Biochemist: What is the starting design, and how does it sit on its target?

The target, a DUF1488 domain-containing protein from Caballeronia: MTFCQIMTSKPEINANISADSASVSFIALSRNNAIQCIITRKALEQCFWVPAGASDARLLKALLDGYERISARAHRKFLAHPASSIRLDVIDFAS

The starting binder, a 123-residue nanobody: QVQLVESGGGLAKPGGSLRLSCVATGTIIRFATLGWYRQAPGKDRELVAEIDSGGRTNYADSVKGRFTISRDDAKNAVYLQMSDLKSEDTAVYYCNILEASYYRGLLRIADYWGQGTRVTVSS

Co-folded model of the target and the binder:
């Protein structure tokens, strides 16, 4: 019997790097809604262990790796201040 | 089955040079971001250098001006030329291939690591 449970399911998300590589747009999904979000490169570098100046691929990986935490923060911010788009920056993950 | 084989590590004196090589099989590196990471005893793995598919490079501040990453897509290989070596460069060096692609608009990431090659810099 081939042992296939070792395959870590890779999350698939709708995510895109901005043209200037300064942010990543994505959809934060929850039971109740889909929230259009933007997270800054600085937030990923400072709060999600991305080396400063890292490649776009490395940013996208960090978003995937941290998706649950990032989406939870986006959902909380949306509930406090509903908007058509939620922007996440360093301050949203600090203290 | 993707395999990454690092070579070129060993013992060097301060001020010396080494060239690390990493050859990949089971995938084609042309569209991937390639990197060298290192891990010193008791520390977390850290980025040393990376090079994207367009040839743009990024280096850790501690190695800028001393290390050069390069790629040879025809040989499916990535290299790290290390010059002016210092004791703090002592670590196991790992090759990394990071593929980011989209399938039906959804982001897919594949992240491959080599077994490592040891570099020791000591007087």
């Amino acid at each position: 019997m081939t042992f296939c449970q070792i395959m870590t399911s890779k999350p698939e998300i709708n995510a895109n790097i901005s043209a200037d590589s300064a942010s990543v747009s994505f959809i934060a999904l929850s039971r109740n809604n889909a929230i259009q979000c933007i997270i800054t490169r600085k937030a990923l570098e400072q709060c999600f262990w991305v080396p400063a100046g890292a490649s776009d691929a490395r940013l996208l990986k960090a978003l995937l790796d941290g998706y649950e935490r990032i989406s939870a923060r986006a959902h909380r911010k949306f509930l406090a201040h509903p908007a058509s788009s939620i922007r996440l920056d360093v301050i949203d993950f600090a203290s | 089955q993707v395999q990454l084989v690092e070579s070129g590590g060993g013992l060097a004196k301060p001020g010396g040079s080494l060239r690390l090589s990493c050859v990949a099989t089971g995938t084609i590196i042309r569209f991937a971001t390639l990197g060298w990471y290192r891990q010193a005893p008791g520390k977390d793995r850290e980025l040393v250098a990376e090079i994207d598919s367009g040839g743009r490079t990024n280096y850790a501040d501690s190695v800028k001006g001393r290390f050069t990453i390069s790629r040879d897509d025809a040989k499916n290989a990535v290299y790290l030329q290390m010059s002016d070596l210092k004791s703090e460069d002592t670590a196991v060096y790992y090759c990394n291939i990071l593929e980011a692609s989209y399938y039906r608009g959804l982001l897919r990431i594949a992240d491959y690591w080599g077994q490592g090659t040891r570099v020791t810099v000591s007087s």

Structural biologist: Every structure and binding outcome here is computed rather than measured. Numbering is sequential along each chain, with no antibody scheme.

The binder's CDR3 lies along a target helix, with L98 and I109 covering target A57, R58, K61 and L64 between them. It also reaches the target's E12 to A15 stretch, where binder L107 and Y102 hydrogen-bond to the backbone and R108 pairs with E12. Binder Y37 and N96 hydrogen-bond to target R58, while E50 and N58 in CDR2 hold the target loop at S55 and G53. This design is our first baseline.

Biochemist: Would D111->E, in CDR3, hurt the binder's grip?

Structural biologist: No, it is predicted to improve it. The aspartate forms a salt bridge with target K61. Glutamate keeps that bridge and adds one to target R58, probably because its extra methylene carries the charge further. This becomes the baseline.

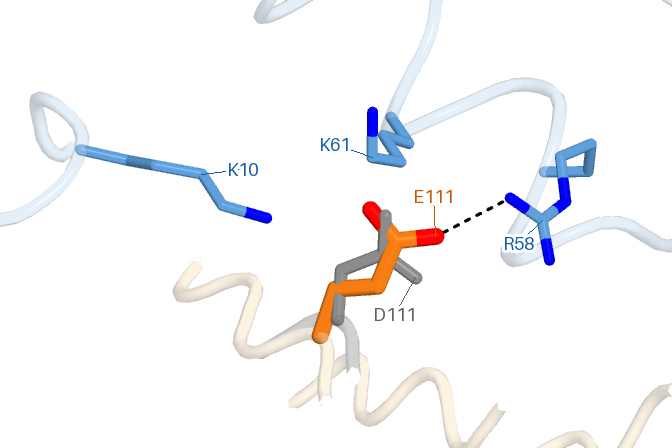
D111->E near target K10, R58 and K61, with the old side chain gray, the new one orange and target residues blue. The close-ups each come from a single predicted structure, whose polar contacts are dashed; the text counts only contacts that most of the models share.

Biochemist: Would it bind better or worse after L107->F + A110->D?

Structural biologist: Far worse, by prediction, so we keep the baseline. Binder L107 rests against target I13 and L60, whereas A110 makes no lasting contact. The variant cannot be placed reliably on the target. A rigid phenyl ring may fit poorly in leucine's space, but the two mutations are not tested separately.

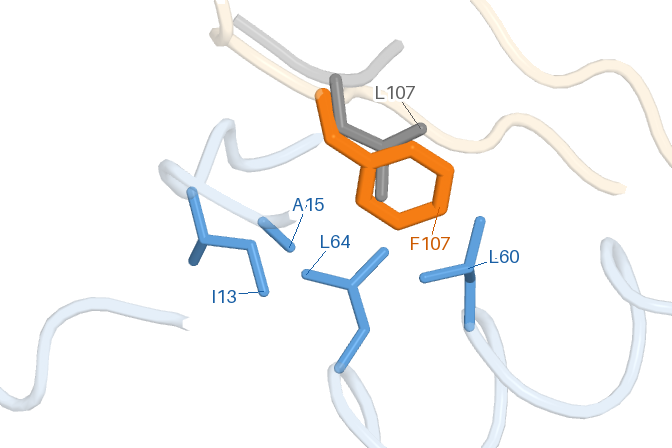
L107->F beside target I13, A15, L60 and L64.

Biochemist: How does L98->V + Y102->W, both in CDR3, change affinity?

Structural biologist: It probably raises it greatly. Valine keeps leucine's contacts with target A57 and R58 but no longer reaches K61. Tryptophan preserves tyrosine's hydrogen bond to the target A15 backbone and lays its larger ring against L60. Binder T33, Y37 and E50 gain packing against target S55, R58 and A54 respectively, although E111 loses its bridge to R58. This trial alone cannot divide the credit, and both mutations join the baseline.

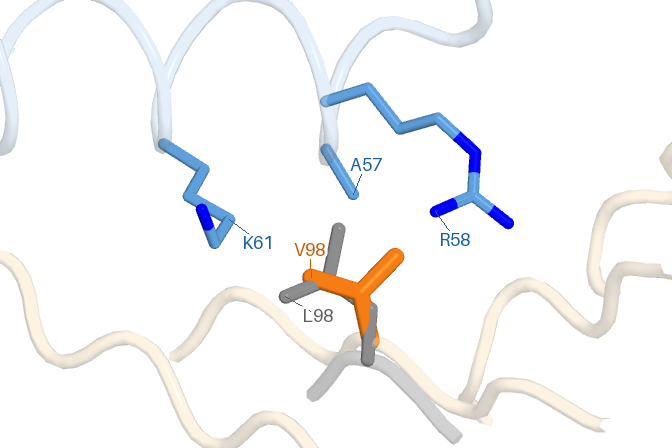
L98->V beside target A57, R58 and K61.

Biochemist: Is T33->R, in CDR1, beneficial, detrimental or neutral?

Structural biologist: Strongly detrimental in the prediction, and not kept. The small threonine nestles against target S55, but with arginine no credible complex emerges. I infer that a long, positive side chain is unwelcome so near target R58.

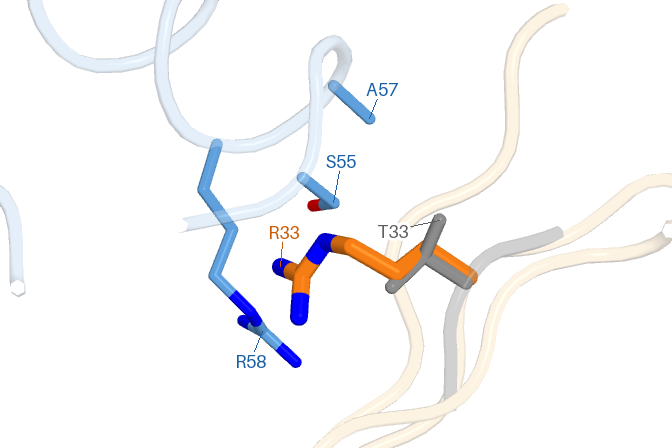
T33->R overlaid on the baseline pose, with target S55, A57 and R58.

Biochemist: Would G105->L + E111->Q hurt its hold on the target?

Structural biologist: Yes, predicted binding weakens sharply, so the baseline stands. Binder G105 only grazes target I13 to A15, but glycine allows backbone turns that leucine resists. Glutamine removes the charge that pairs with target K61. Either could matter, and the variant's placement is too uncertain to say which.

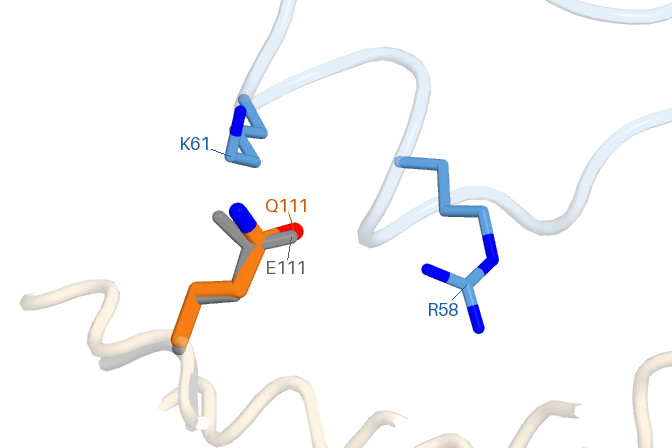
E111->Q overlaid on the baseline pose, with target R58 and K61.

Biochemist: Better or worse after I109->V?

Structural biologist: Neither, predicted binding is similar, and the baseline keeps isoleucine. Both side chains touch target L60, K61 and L64. Valine is also hydrophobic and beta-branched, and the missing carbon seems dispensable on this helix face.

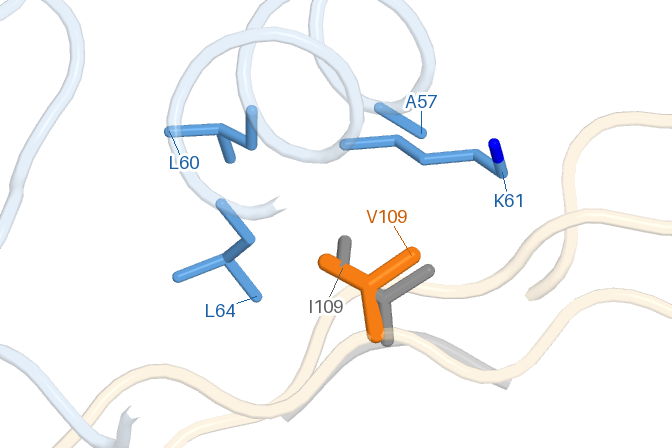
I109->V beside target A57, L60, K61 and L64.

Biochemist: What does V98->Y do to affinity?

Structural biologist: It probably lowers it greatly, so valine stays. Binder V98 sits directly against target A57 and R58, and the tyrosine variant finds no dependable binding position. An aromatic ring is likely too large for that space.

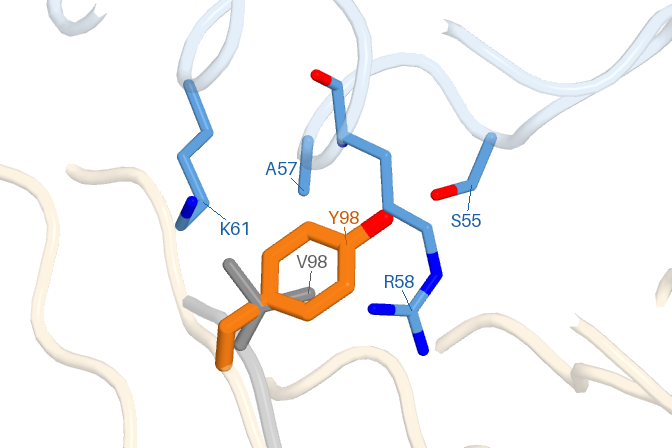
V98->Y overlaid on the baseline pose, with target S55, A57, R58 and K61.

Biochemist: Which label fits V98->L: beneficial, detrimental or neutral?

Structural biologist: Detrimental, as modelled, so it is dropped. Leucine reaches target K61 as well as A57 and R58, and binder E111 regains its bridge to R58. However, binder Y37 loses its packing against R58, and E50 loses both its salt bridge to R58 and its contact with A54. The longer side chain may disturb how its neighbours seat. This reversal also shows that valine contributes to the earlier paired gain.

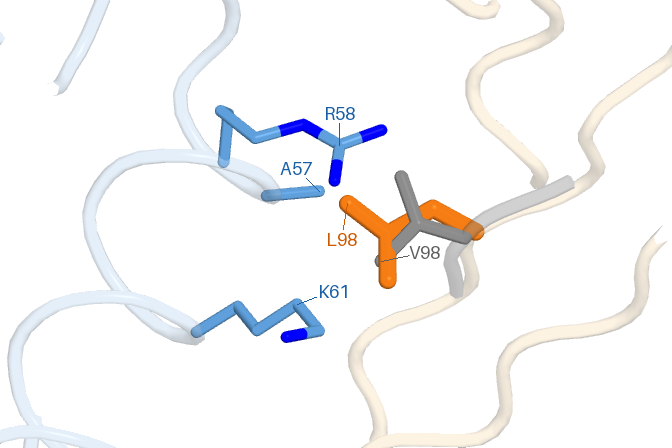
V98->L beside target A57, R58 and K61.

Biochemist: Would V98->M loosen the grip?

Structural biologist: Yes, considerably in the prediction, and the baseline is unchanged. Methionine also extends to target K61, but binder E50 loses target A54, binder N58 loses its hydrogen bond to the target A52 backbone, and I109 leaves target L60. Flexibility apparently does not make up for extra length.

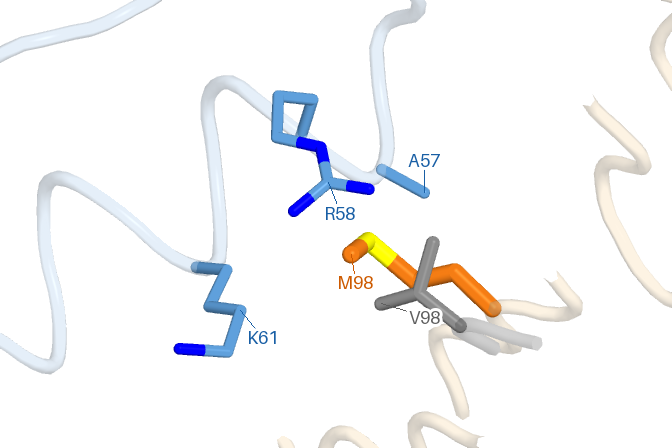
V98->M beside target A57, R58 and K61.

Biochemist: Would it bind better or worse with T33->I + R56->G + V98->R + W102->I?

Structural biologist: Much worse, the prediction says, and none is kept. No convincing arrangement emerges. Arginine at 98 would bring bulk and positive charge toward target R58 and K61, and isoleucine cannot make W102's side-chain hydrogen bond. Binder T33 also loses its hydroxyl near target S55, and R56 its light touch on the target loop. No single mutation can be blamed.

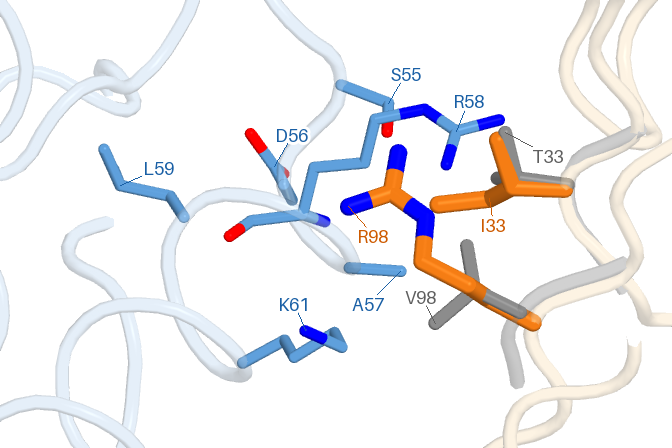
V98->R + T33->I overlaid on the baseline pose, with target S55, A57, R58 and K61.

Biochemist: How does L34->F + W102->I + L107->I + E111->D affect affinity?

Structural biologist: It probably drops steeply, so the baseline holds. Binder L34, in CDR1, only brushes target R58, but W102 and L107 together cover target A15, L60 and L64. The mutations remove one's ring, shift the other's branch point and shorten the acid facing target K61. With no trustworthy model of the complex, these remain suspects only.

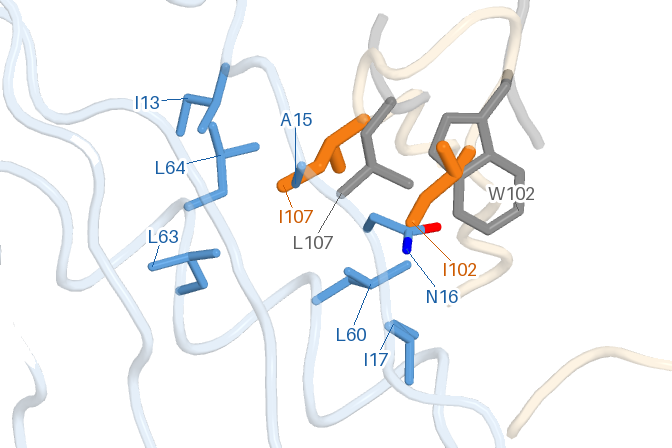
L107->I + W102->I beside target I13, A15, L60 and L64.

Biochemist: How would you label T33->S + S53->K + I109->V + A110->D?

Structural biologist: Beneficial, by prediction, and all four enter the baseline. Where threonine simply rests against target S55, serine hydrogen-bonds to S55 and R58, and its backbone also bonds to R58. Binder V109 retains isoleucine's contacts, while K53 and D110, like their predecessors, have no lasting target partner. Binder L106 gains contact with target N14, and Y37 loses its packing against R58. Serine is the likeliest contributor, though it is not isolated.

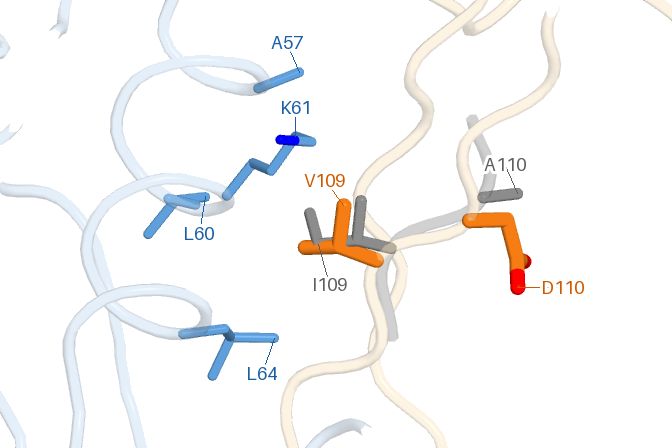
I109->V + A110->D near target A57, L60, K61 and L64.

Biochemist: Would S33->D + R56->Y + N58->F + E111->I hurt binding?

Structural biologist: Yes, predicted binding is much weaker, and we discard them. Binder R56 and N58 hydrogen-bond to the target backbone at G53 and A52, S33 holds target S55 and R58, and E111 pairs with K61. All these polar anchors change at once, and the variant has no well-defined placement. Aspartate might seem a natural partner for R58, but it does not rescue this combination.

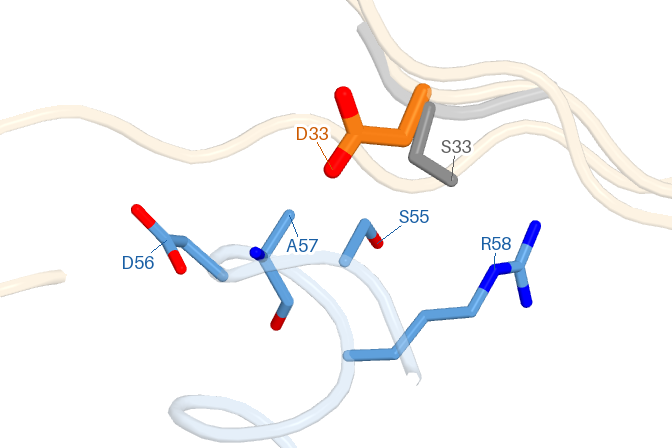
S33->D overlaid on the baseline pose, with target S55, D56, A57 and R58.

Biochemist: Better or worse after L34->F + D52->T + N58->Y + E111->Q?

Structural biologist: Far worse as computed, so the baseline stays. Binder positions 34 and 52 remain marginal contacts. Tyrosine trades asparagine's hydrogen bond to target A52 for packing against G53, and glutamine touches target K61 without a salt bridge. Binder Y37, L47 and E50 gain packing against target R58, but S33 loses its hydrogen bonds. The added packing seems a poor exchange for those polar links.

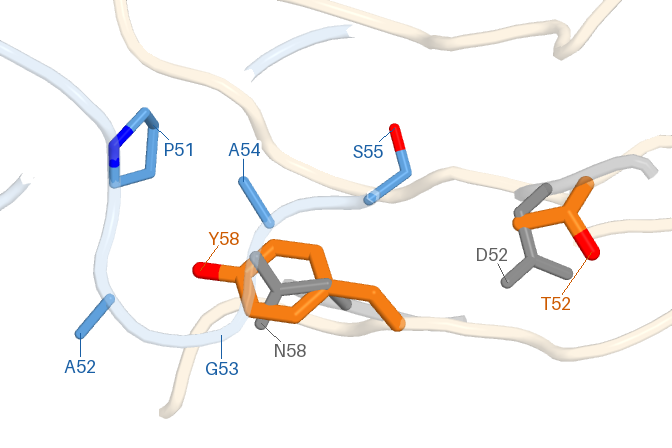
N58->Y + D52->T beside the target loop from P51 to S55.

Biochemist: How does S101->M, in CDR3, change affinity?

Structural biologist: It probably leaves it about the same, and serine is retained. Neither residue makes a persistent target contact, so the extra hydrophobic surface apparently has nothing to cover.

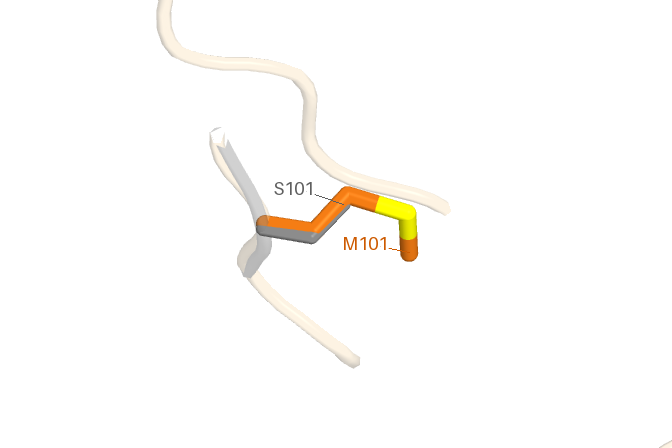
S101->M, with no target residue close enough to be drawn.

Biochemist: Beneficial, detrimental or neutral for L34->V + G35->T + R56->Q + L107->M?

Structural biologist: Predicted to be strongly detrimental, and not carried forward. Binder T35 gains a hydrogen bond to target R58, but S33 loses its bonds to that arginine, perhaps through crowding. Binder V34 drops out of contact, Q56 lacks the bond to target G53, and E50 loses target A54. M107 keeps leucine's contacts and adds packing against target I13. The new contacts do not appear to repay the losses.

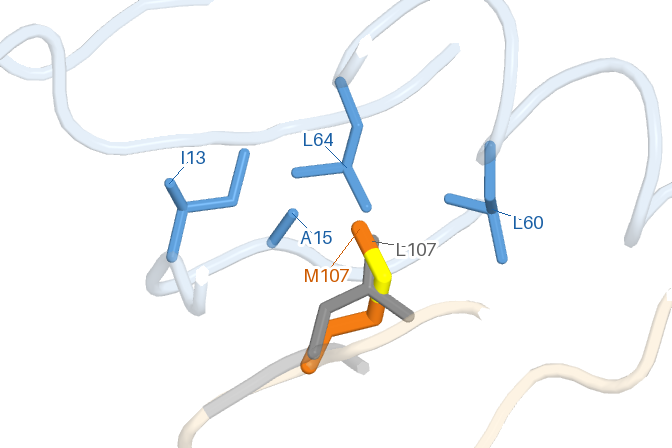
L107->M beside target I13, A15, L60 and L64.

Biochemist: Would V98->L hurt the grip on the current baseline?

Structural biologist: Yes, greatly in this prediction, so valine remains. Here both residues touch target A57, R58 and K61, and the differences lie nearby. Binder E111 gains a bridge to R58, while S33 loses its bonds to R58 and E50 loses target A54. Leucine again seems to unsettle the arrangement around that arginine.

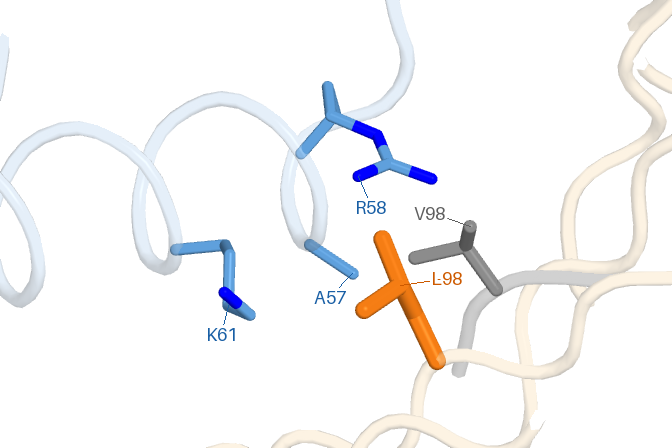
V98->L beside target A57, R58 and K61.

Biochemist: Would it bind better or worse after S33->L?

Structural biologist: Predicted binding is far worse, and serine stays. Leucine replaces the hydrogen bonds with nonpolar contacts to target S55, A57 and R58. Binder E111 gains the R58 bridge, but E50 loses packing against target A54 and S55, along with a hydrogen bond to S55. Together with the arginine result, this suggests that position 33 needs something small, ideally with a hydroxyl.

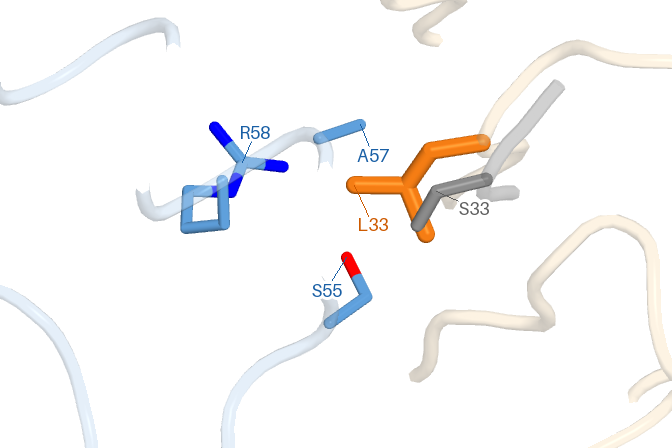
S33->L beside target S55, A57 and R58.

Biochemist: What does L34->Y + E111->A do to affinity?

Structural biologist: It probably lowers it greatly, leaving the baseline in place. Tyrosine, like leucine, only skims target R58. Alanine still touches target K61 but cannot form the salt bridge. That loss is a plausible cause, although a bulky residue at 34 could also disturb the nanobody's core.

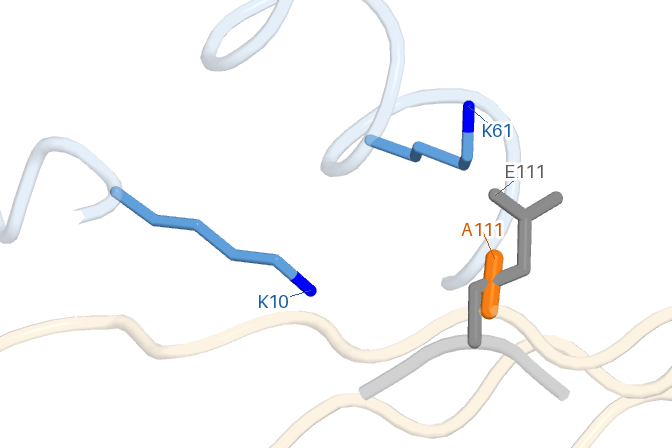
E111->A near target K10 and K61.

Biochemist: Which design comes out best overall?

Structural biologist: The one from trial 12, which carries T33->S + S53->K + L98->V + Y102->W + I109->V + A110->D + D111->E. It is predicted to bind far better than the start, with a confidently modelled interface.

Its sequence: QVQLVESGGGLAKPGGSLRLSCVATGTIIRFASLGWYRQAPGKDRELVAEIDKGGRTNYADSVKGRFTISRDDAKNAVYLQMSDLKSEDTAVYYCNIVEASWYRGLLRVDEYWGQGTRVTVSS

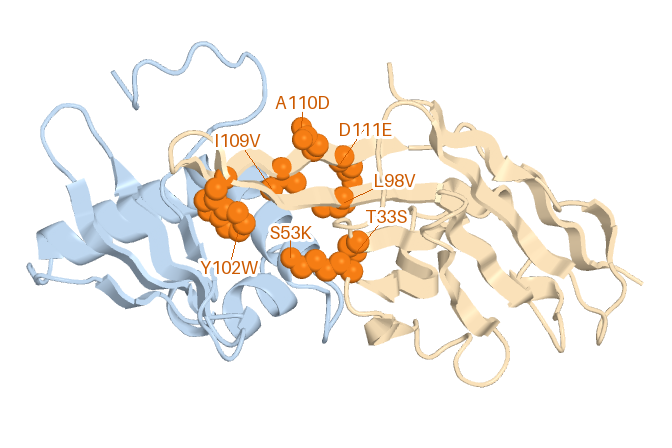
The final complex, with the target pale blue, the binder pale orange and side chains that differ from the start as orange spheres.

Biochemist: So what does this target want from a binder?

Structural biologist: The predictions favor small and polar side chains around target S55 and R58: serine at binder position 33, supported by Y37, E50 and N96. Binder R56 and N58 add hydrogen bonds to the neighbouring loop backbone. At 98, against target A57 and R58, compact valine does better than leucine, methionine or tyrosine.

The patch around target L60 and L64 suits hydrophobic partners: W102, L107 and either valine or isoleucine at 109. W102 and L107 also bond to the target backbone, although their replacements appear only in combinations. Acidic E111 complements target K61, and basic R108 complements target E12.

The predictions argue against bulk at 33 or 98 and, less directly, against removing the charge at 111. Extra contacts with target R58 are a poor guide by themselves, since several variants gain them, lose nearby hydrogen bonds and have weaker predicted binding.